# Varying an antibody Fv against the lysine N-acyltransferase MbtK

The target, MbtK from Kitasatospora: MLRTGWVYERAVDGFGTVRLRPVDPVADVDLIHAWVTEPRASFWGMGELSRSQVLGIYRHLDALPTHRAHLAYRDDTPVALFHTYEPADDRISACYPVEPGDVGIHLLLGPTPGAAETGFTSVLFPELLRHALTGHSRIVGEPDARNAKVLARLERTGFSLHHEILLPATTDPEFTQAEKLARLVFFTPDKLPASS

The starting antibody Fv: VH: QVQLVESGGGSVQPGRSLRLSCEASGFKFNYYQMHWVRQPPGKGLEWVSSIDVEGEDKAYADSVKGRFTISRDNARNSLYLQMNSLRLEDTAFYYCAKAFIDFNSPFSGMAYWGQGTLVTVSS VL: QSVLTQPPSASGTPGQRVTISCSGSSSDFGRSDIYWYQQLPGTAPKLLIYRNTNRPSGVPDRFSGSRSGTSASLAISGLRSEDEADYYCAAADRGNRGGVVFGTGTKVTVL

Here is the predicted structure of the unmutated complex.
């Protein structure tokens, strides 16, 4: 089923309209492949994959009822790849006591067109978190424990940084991931900036 | 459950052709890279060919390049190996194998194997 | 052509530890992850170890993989009669994109 239309849309004064739509694996694979294979995306873990391997991954994710992949837009420009998932159905459930209302996230920013824009992520990220919290009460994150820049950004955004966890390698016959040493982080709605 | 069933093996003379088929079930076939692997009786495993999820990128062992063609029909959940100009050394069990989807590596392993079909090339 | 070399045989008595080596002949070997396959007599191969050291669900922890430089090893501790099989390492062929190289194979005998 092709996914069209926005699942999130909010005008942000001084920034533009933030929109999210579901990834369409076939239509979006060239964009996603270009983003995930750039050196700046090294912690995303797909840097050596071919276009068709990325297609297989996003087709698999699209088939899961417990995962959602979205492209985030600023106005009409794609700017980020944003995943949400149910922690109870993910390998992270072996690593912390999952609570009802938990939602997991992953974020990959797209490349900066032209000159860097001060505060871009400081505006975009809270909008994505607001979307993820729709119908949920707490965000859980699992950034790579070695990714100091992302950990610092999460803390500045209002995440609570907890202990390290070891995400086990998976051997699901349909999907496999390498073991990952991660930092357990949480975000709650009271940390969102006020609307407007 | 994952099932891979090879067919089309048989006895042929050198220079002739055979077409092997692998029928897949129990998984979403078009999501996975597929392989052919062969094993001469009493000998070791030899990789033969692979094909990507869209059927666009194909790879072959040097020993079969120009003679064998891998293909897939995602609507029928079928993998094929067209074997032309067969030689005595092509005698082997031929296995169909399903790769993992590997989130982290382009060099995924083979998770499930069929039972194999025997190809015998003899005069 | 890339070649992964294994000893042709290895043996032990029940309870012993058996180690099978896998050595590459190419400088690219060190960048490719190693997979191990078990082939019981009369059956198709099955995955035993992926990405050098990881066991798939259902593989006993007495099987372990390790990696050092251009060499990899499979260890079977607490050897049992059901471990009598052929064992193959495998790696991507970095000189032939999409290609795979299998090791020469090791027959493990339980005495």
């Amino acid at each position: 089923m092709l996914r069209t239309g926005w699942v999130y849309e909010r005008a942000v004064d001084g920034f533009g309209t933030v929109r999210l739509r579901p990834v369409d694996p076939v239509a979006d694979v060239d964009l996603i492949h270009a983003w995930v294979t750039e050196p700046r995306a090294s912690f995303w873990g797909m840097g050596e994959l071919s276009r068709s391997q990325v297609l297989g991954i996003y087709r698999h994710l699209d088939a899961l009822p417990t995962h959602r992949a979205h492209l985030a837009y600023r106005d009409d420009t794609p700017v980020a790849l944003f995943h949400t998932y149910e922690p109870a159905d993910d390998r992270i459930s072996a690593c912390y006591p999952v609570e009802p209302g938990d939602v997991g996230i992953h974020l990959l920013l797209g490349p900066t067109p032209g000159a860097a824009e001060t505060g871009f992520t400081s505006v975009l990220f809270p909008e994505l978190l607001r979307h993820a919290l729709t119908g949920h009460s707490r965000i859980v994150g699992e950034p790579d424990a070695r990714n100091a820049k992302v950990l610092a950004r999460l803390e500045r955004t209002g995440f609570s940084l907890h202990h390290e966890i070891l995400l086990p390698a998976t051997t699901d016959p349909e999907f496999t991931q390498a073991e990952k040493l991660a930092r357990l982080v949480f975000f709650t709605p009271d940390k969102l900036p006020a609307s407007s | 459950q994952v099932q891979l069933v090879e067919s089309g093996g048989g006895s042929v003379q050198p220079g002739r052709s055979l077409r092997l088929s692998c029928e897949a079930s129990g998984f979403k076939f078009n999501y996975y890279q597929m392989h052919w692997v062969r094993q001469p009786p009493g000998k070791g495993l030899e990789w033969v060919s692979s094909i990507d999820v869209e059927g666009e990128d194909k790879a072959y062992a040097d020993s079969v390049k120009g003679r064998f063609t891998i293909s897939r029909d995602n609507a029928r959940n079928s993998l094929y190996l067209q074997m032309n100009s067969l030689r005595l050394e092509d005698t082997a069990f031929y296995y169909c194998a399903k790769a993992f989807i590997d989130f982290n590596s382009p060099f995924s392993g083979m998770a499930y194997w069929g039972q194999g079909t025997l190809v015998t090339v003899s005069s | 052509q890339s070649v992964l070399t294994q000893p042709p045989s290895a043996s032990g008595t029940p309870g012993q530890r058996v180690t099978i080596s896998c050595s590459g002949s190419s400088s690219d070997f060190g960048r490719s992850d190693i997979y191990w396959y078990q082939q019981l007599p009369g059956t198709a191969p099955k995955l035993l170890i992926y990405r050098n050291t990881n066991r798939p669900s259902g593989v006993p922890d007495r099987f372990s993989g390790s990696r050092s430089g251009t060499s990899a090893s499979l260890a079977i501790s607490g050897l049992r009669s059901e471990d009598e099989a052929d064992y193959y390492c495998a790696a991507a062929d970095r000189g032939n994109r999409g290609g795979v190289v299998f090791g020469t194979g090791t027959k493990v005998t339980v005495l």

The site combined a helical stretch of the target, R51 to A63, with loops around M46 and from A169 to A178. Heavy-chain CDR-H1 and CDR-H2 faced the helix, CDR-H3 reached both helix and loops, and light-chain CDR-L2 lay beside the A169 to A178 loop. Numbering is sequential along each chain and follows no antibody scheme.

All structures and outcomes here were computed, not measured by experiment. Each design was built on the running best and compared with it, beginning with the starting Fv.

## Light-chain S57->W

The light-chain S57->W variant was predicted to bind less strongly, and it was dropped. This CDR-L2 serine only grazed target T171, and the much larger tryptophan did no more. Contacts appeared elsewhere, including a salt bridge from light-chain R94 to target E48, so the contacts do not explain the decline.

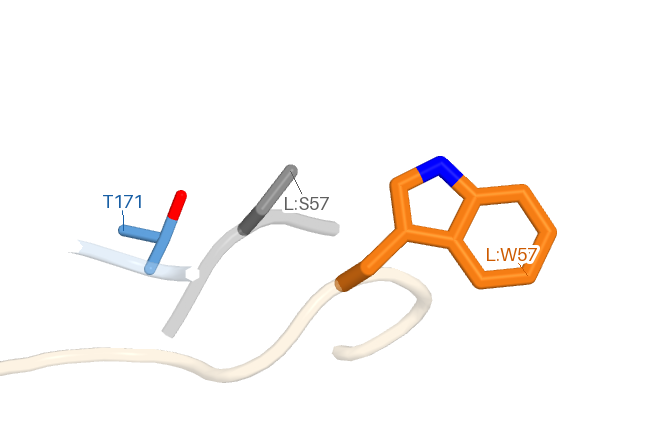
Light-chain S57->W beside target T171, with the old side chain in gray, the new one in orange and target residues in blue. The close-ups each come from a single predicted structure, whose polar contacts are dashed; the text counts only contacts that most of the models share.

## Heavy-chain Y112->I

Heavy-chain Y112->I was predicted to leave the binder less able to bind the target. The CDR-H3 tyrosine brushed target P173, whereas isoleucine made no consistent contact. The shorter side chain may have fallen short of the loop. Tyrosine stayed.

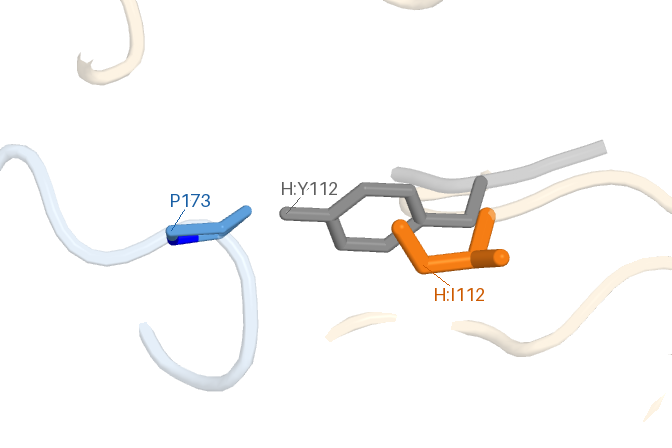
Heavy-chain Y112->I near target P173.

## Light-chain P56->H

After light-chain P56->H, the modelled binder held on about as tightly as the running best. The CDR-L2 proline had skimmed target T171, and histidine rested against target P173 instead. The added contact brought no clear advantage, and the substitution was not kept.

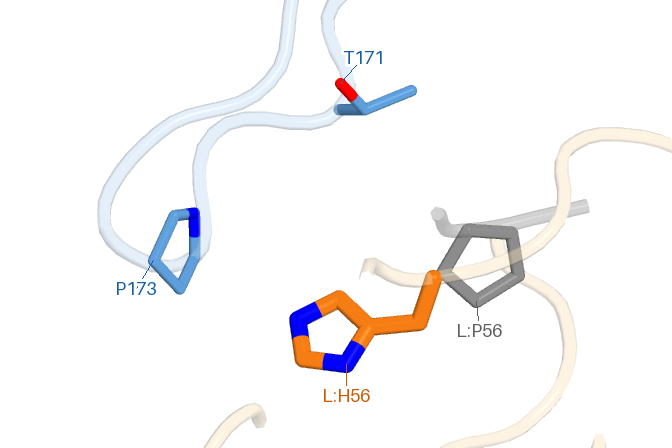
Light-chain P56->H with target T171 and P173.

## Heavy-chain N30->R

The heavy-chain N30->R variant was expected to bind far less avidly, and it was discarded. In CDR-H1, N30 had made a backbone hydrogen bond to target R59. The variant could not be placed reliably on the target. Repulsion between the neighboring arginines is a plausible but unconfirmed cause.

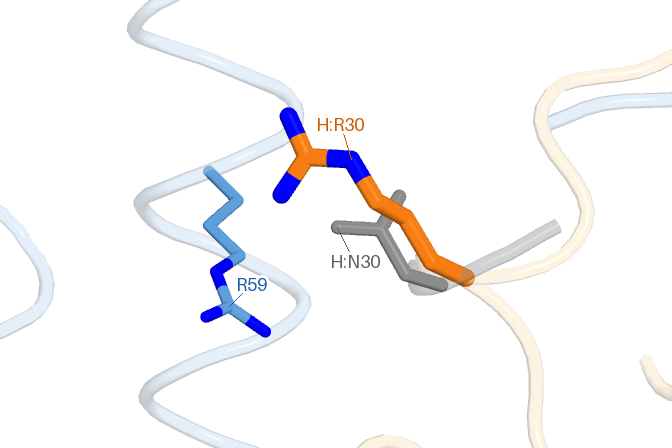
Heavy-chain N30->R next to target R59.

## Heavy-chain F100->Q

With heavy-chain F100->Q, predicted affinity rose sharply. The CDR-H3 phenylalanine had lain against target P173 and T176, while glutamine hydrogen-bonded to the backbone of P173. Heavy-chain D102 also traded its packing against target T176 for a hydrogen bond, and light-chain S57 paired backbone to backbone with target T171.

This loop apparently offered backbone groups that an amide could satisfy and a phenyl ring could not. The design became the running best.

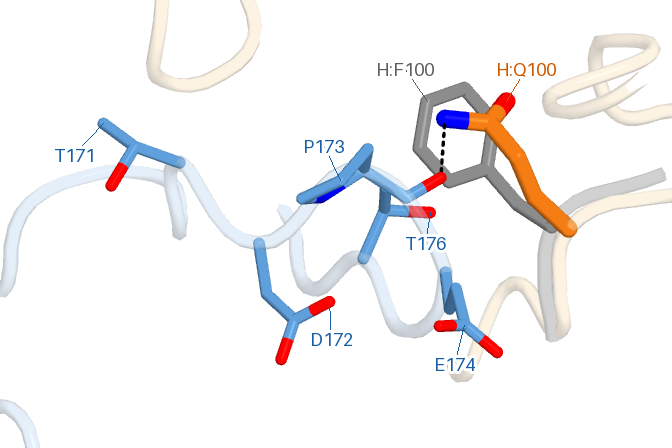
Heavy-chain F100->Q with target T171, D172, P173, E174 and T176.

## Heavy-chain Q33->N

The heavy-chain Q33->N variant was computed to bind much less strongly, and it was set aside. Both amides at this CDR-H1 position only just reached target Q53. Elsewhere, heavy-chain V53 lost target L55 and heavy-chain P106 lost target L49, though heavy-chain F103 gained target L61. The glutamine may have supported the neighboring CDRs more than it engaged the target.

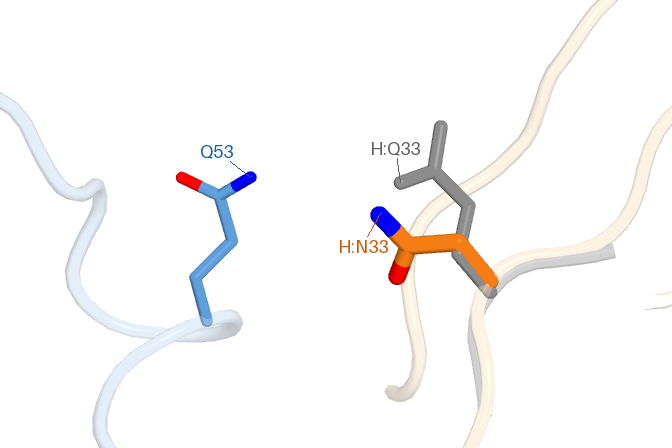
Heavy-chain Q33->N near target Q53.

## Heavy-chain D52->E

Heavy-chain D52->E was expected to leave the binder less able to bind. Both acids sat against target S52 from CDR-H2. Despite some gains elsewhere, heavy-chain V53 came away from target L55, and heavy-chain F103 from target M46 and F175. The extra methylene may have nudged the binder out of its fit, so aspartate remained.

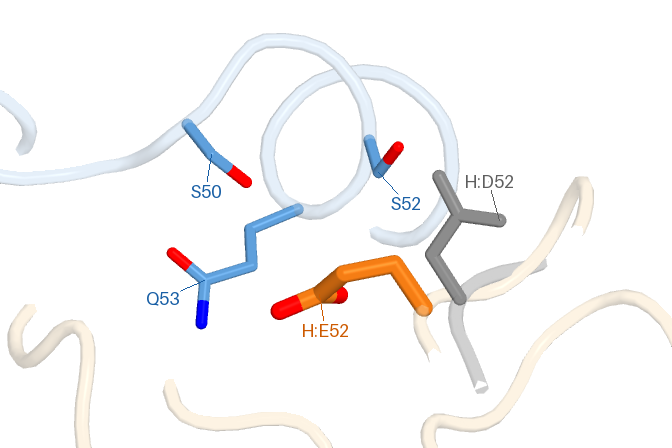
Heavy-chain D52->E with target S50, S52 and Q53.

## Heavy-chain Y32->H, Q100->N, F103->M and N104->T

After heavy-chain Y32->H, Q100->N, F103->M and N104->T, the binder was predicted to hold on more loosely. In CDR-H1, H32 lost the tyrosine's hydrogen bond to target E174. In CDR-H3, N100 still bonded to the target P173 backbone, and M103 kept most of the phenylalanine's contacts but missed target I57. T104 touched target G45 but gave up the asparagine's hydrogen bonds to the backbone of target G45 and A178.

The lost bonds could account for the decline, but no substitution can be singled out. None was carried forward.

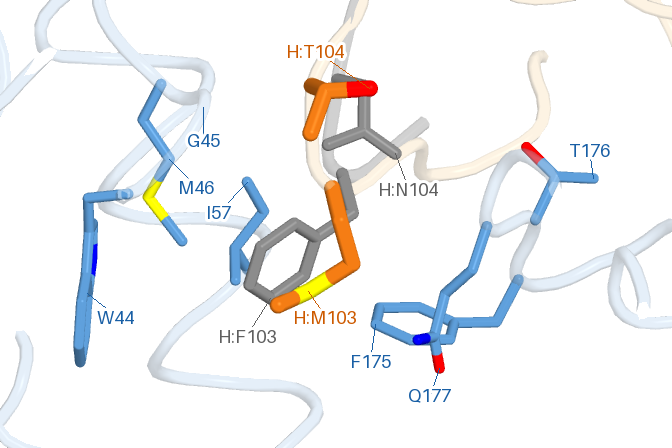
Heavy-chain F103->M and N104->T with target W44, G45, M46, I57, F175, T176 and Q177.

## Heavy-chain I101->W

The heavy-chain I101->W variant was expected to bind far less avidly. This CDR-H3 isoleucine nestled among target I57, H60 and F175, while its backbone paired with target E174 and T176. Tryptophan kept the pairing and F175 but exchanged I57 and H60 for target Q53 and G56. Heavy-chain Y31 lost target H60 too. The indole seemed too bulky for the space between helix and loop, and isoleucine stayed.

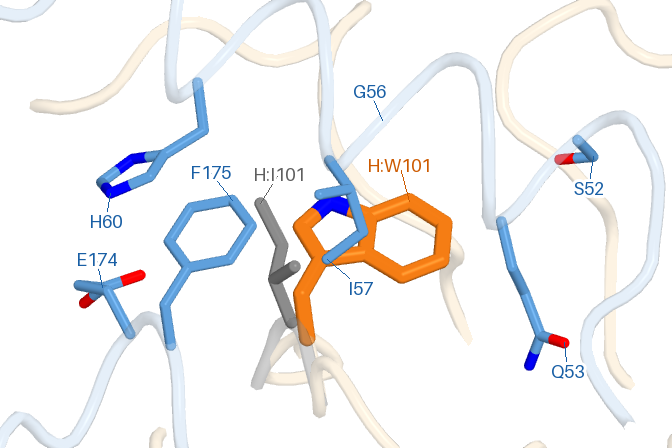
Heavy-chain I101->W with target S52, Q53, G56, I57, H60, E174 and F175.

## Light-chain R51->Y

As a result of light-chain R51->Y, much predicted affinity was lost, and the design was dropped. The CDR-L2 arginine had hardly met target A178, and tyrosine pressed against it. The heavy chain's contacts shifted as well: F103 exchanged target M46 for H60 and L61, Y31 lost target H60, and V53 lost target L55. A closer local fit may have unsettled the wider interface.

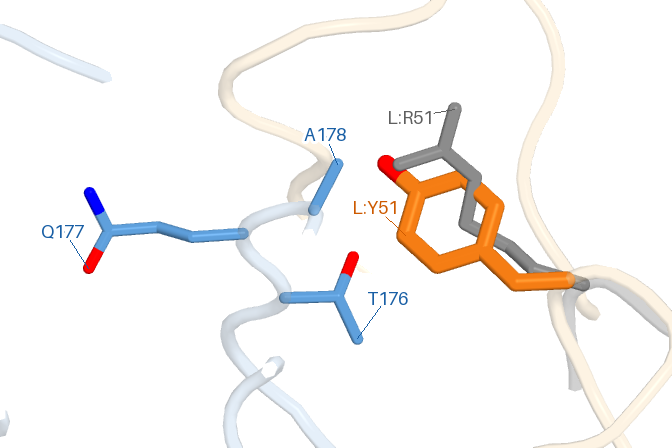
Light-chain R51->Y with target T176, Q177 and A178.

## Heavy-chain Y31->F

The heavy-chain Y31->F variant was predicted to bind more strongly, and it became the running best. The CDR-H1 tyrosine had rested on target R59 and H60 without a hydrogen bond from its hydroxyl. Phenylalanine kept those contacts and added target A63. Removing the hydroxyl likely let the ring settle closer to that small nonpolar side chain.

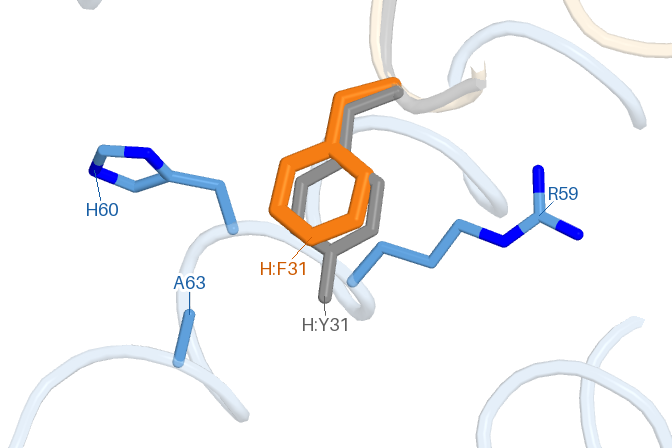
Heavy-chain Y31->F against target R59, H60 and A63.

## Heavy-chain I101->S

Heavy-chain I101->S was predicted to leave the binder far less able to bind, and it was not kept. No dependable bound arrangement emerged. Small, polar serine presumably could not fill the space that isoleucine occupied among target I57, H60 and F175.

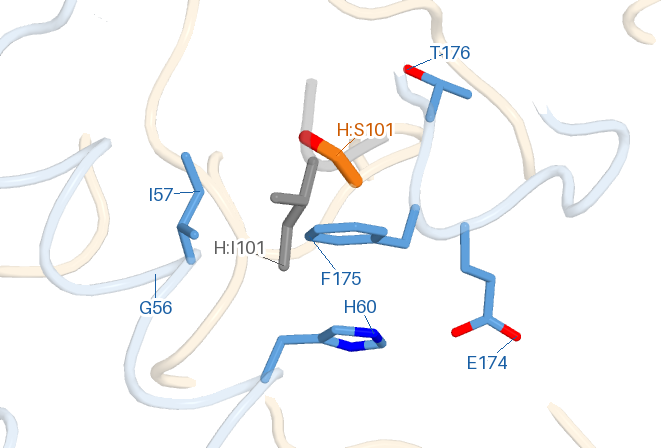
Heavy-chain I101->S, laid onto the earlier design's pose, with target G56, I57, H60, E174, F175 and T176.

## Heavy-chain F31->Q

After heavy-chain F31->Q, the modelled binder held on much more loosely. Glutamine still lay along target R59 and H60 and even hydrogen-bonded to the R59 backbone, but it lost target A63, which heavy-chain K28 picked up. Since both aromatic residues had fared better here, a flat ring seemed to matter more than a hydrogen bond. Phenylalanine remained.

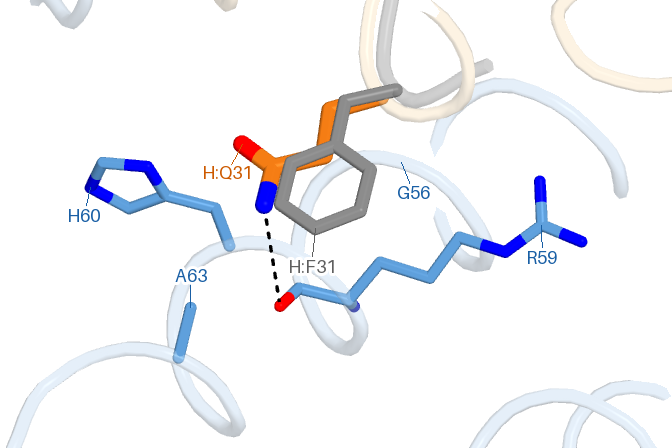
Heavy-chain F31->Q with target G56, R59, H60 and A63.

## Heavy-chain I101->H with light-chain R51->Y, P56->Q and S57->T

The variant with heavy-chain I101->H and light-chain R51->Y, P56->Q and S57->T was expected to bind far less avidly. Its position on the target was too uncertain to read contacts from. It put a polar ring in the isoleucine's largely nonpolar niche and replaced CDR-L2 residues that had met target A178, P173 and T171. Light-chain R51->Y had already fared badly alone, but the blame cannot be apportioned. The whole set was discarded.

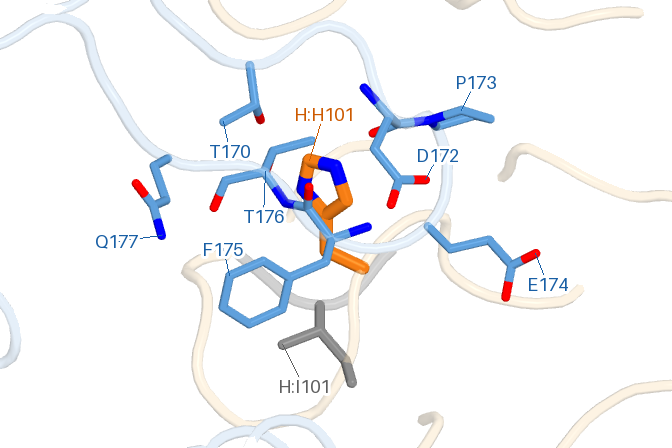
Heavy-chain I101->H, laid onto the earlier design's pose, with target T170, D172, P173, E174, F175, T176 and Q177.

## Heavy-chain I101->L, P106->G and Y112->R with light-chain N54->V

With heavy-chain I101->L, P106->G and Y112->R and light-chain N54->V, predicted affinity was gained. In CDR-H3, L101 kept the isoleucine's contacts and added target G56. G106 gave up the proline's contact with target E48 and L49 but retained the backbone hydrogen bond to target Q53. R112 formed a salt bridge with target E174, which the tyrosine had by then been leaning on, while heavy-chain Y32 lost its hydrogen bond to that glutamate. In CDR-L2, V54 sat against target A169, which asparagine had only grazed.

Charge pairing and closer nonpolar contact may both have helped, though no substitution was tested alone. The design became the running best.

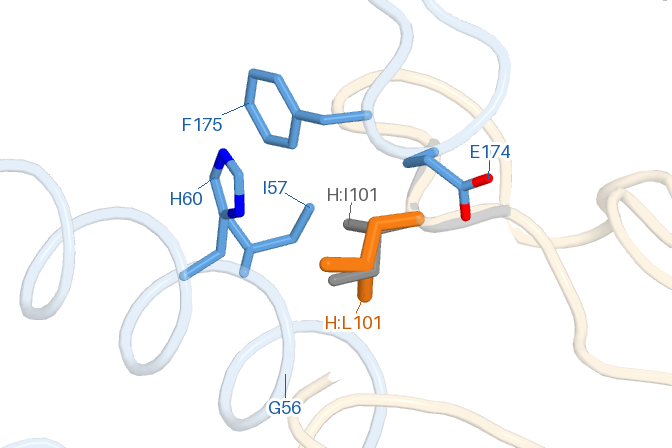
Heavy-chain I101->L with target G56, I57, H60, E174 and F175.

## Heavy-chain L101->V and F103->Y with light-chain R55->K and S57->N

The variant with heavy-chain L101->V and F103->Y and light-chain R55->K and S57->N was computed to bind much less strongly. In CDR-H3, the shorter V101 lost target G56 and H60. Y103 hydrogen-bonded to target H60 and reached target L61 but left target M46. In CDR-L2, K55 stayed as marginal to target T171 as arginine had been, and N57 kept most of the serine's bonding to T171. Poorer filling between helix and loop is a reasonable guess, but the effects cannot be separated. None was kept.

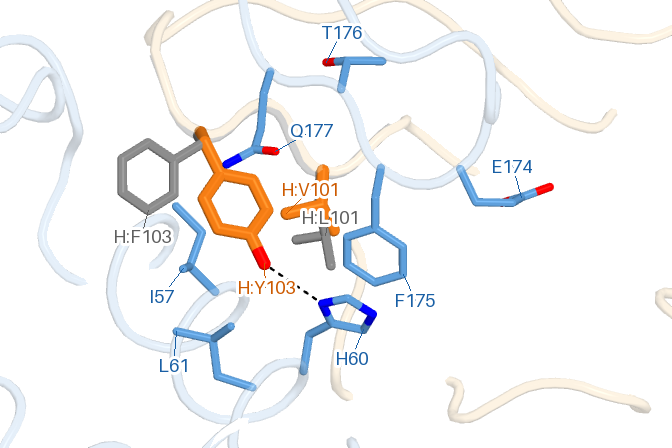
Heavy-chain F103->Y and L101->V with target I57, H60, L61, E174, F175, T176 and Q177.

## The overall best design

The overall best carried heavy-chain Y31->F, F100->Q, I101->L, P106->G and Y112->R, plus light-chain N54->V. It was predicted to bind far better than the starting Fv, with a confidently modelled interface.

Its sequence: VH: QVQLVESGGGSVQPGRSLRLSCEASGFKFNFYQMHWVRQPPGKGLEWVSSIDVEGEDKAYADSVKGRFTISRDNARNSLYLQMNSLRLEDTAFYYCAKAQLDFNSGFSGMARWGQGTLVTVSS VL: QSVLTQPPSASGTPGQRVTISCSGSSSDFGRSDIYWYQQLPGTAPKLLIYRNTVRPSGVPDRFSGSRSGTSASLAISGLRSEDEADYYCAAADRGNRGGVVFGTGTKVTVL

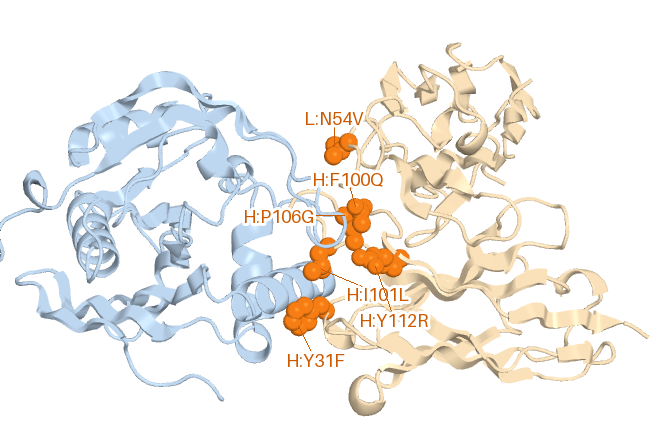
The whole final complex, with the target in pale blue, the binder in pale orange and side chains that differ from the start as orange spheres.

## What this target wants from a binder

The predictions favored a CDR-H3 that paired with the backbone of target E174 and T176 while filling the space beside the helix. Heavy-chain 101 suited a medium aliphatic side chain, isoleucine or leucine, against target I57, H60 and F175. Tryptophan and serine fared badly there, as did combinations containing histidine or valine. Heavy-chain F103 covered target M46, I57, F175 and Q177, and heavy-chain N104 bonded to the backbone of both loops.

Elsewhere, the preferred chemistry followed the surface. The models favored glutamine at heavy-chain 100 for the target P173 backbone, and phenylalanine at heavy-chain 31 for the helix face at target R59, H60 and A63. Arginine at heavy-chain 112 opposite target E174 and valine at light-chain 54 beside target A169 were favored only as part of a group.

The predictions argued against arginine at heavy-chain 30, glutamine at heavy-chain 31, isoleucine at heavy-chain 112, and bulky aromatics at light-chain 51 or 57. They also favored leaving heavy-chain Q33 and D52 alone, since a single methylene more or less was costly even where the direct contact looked unchanged.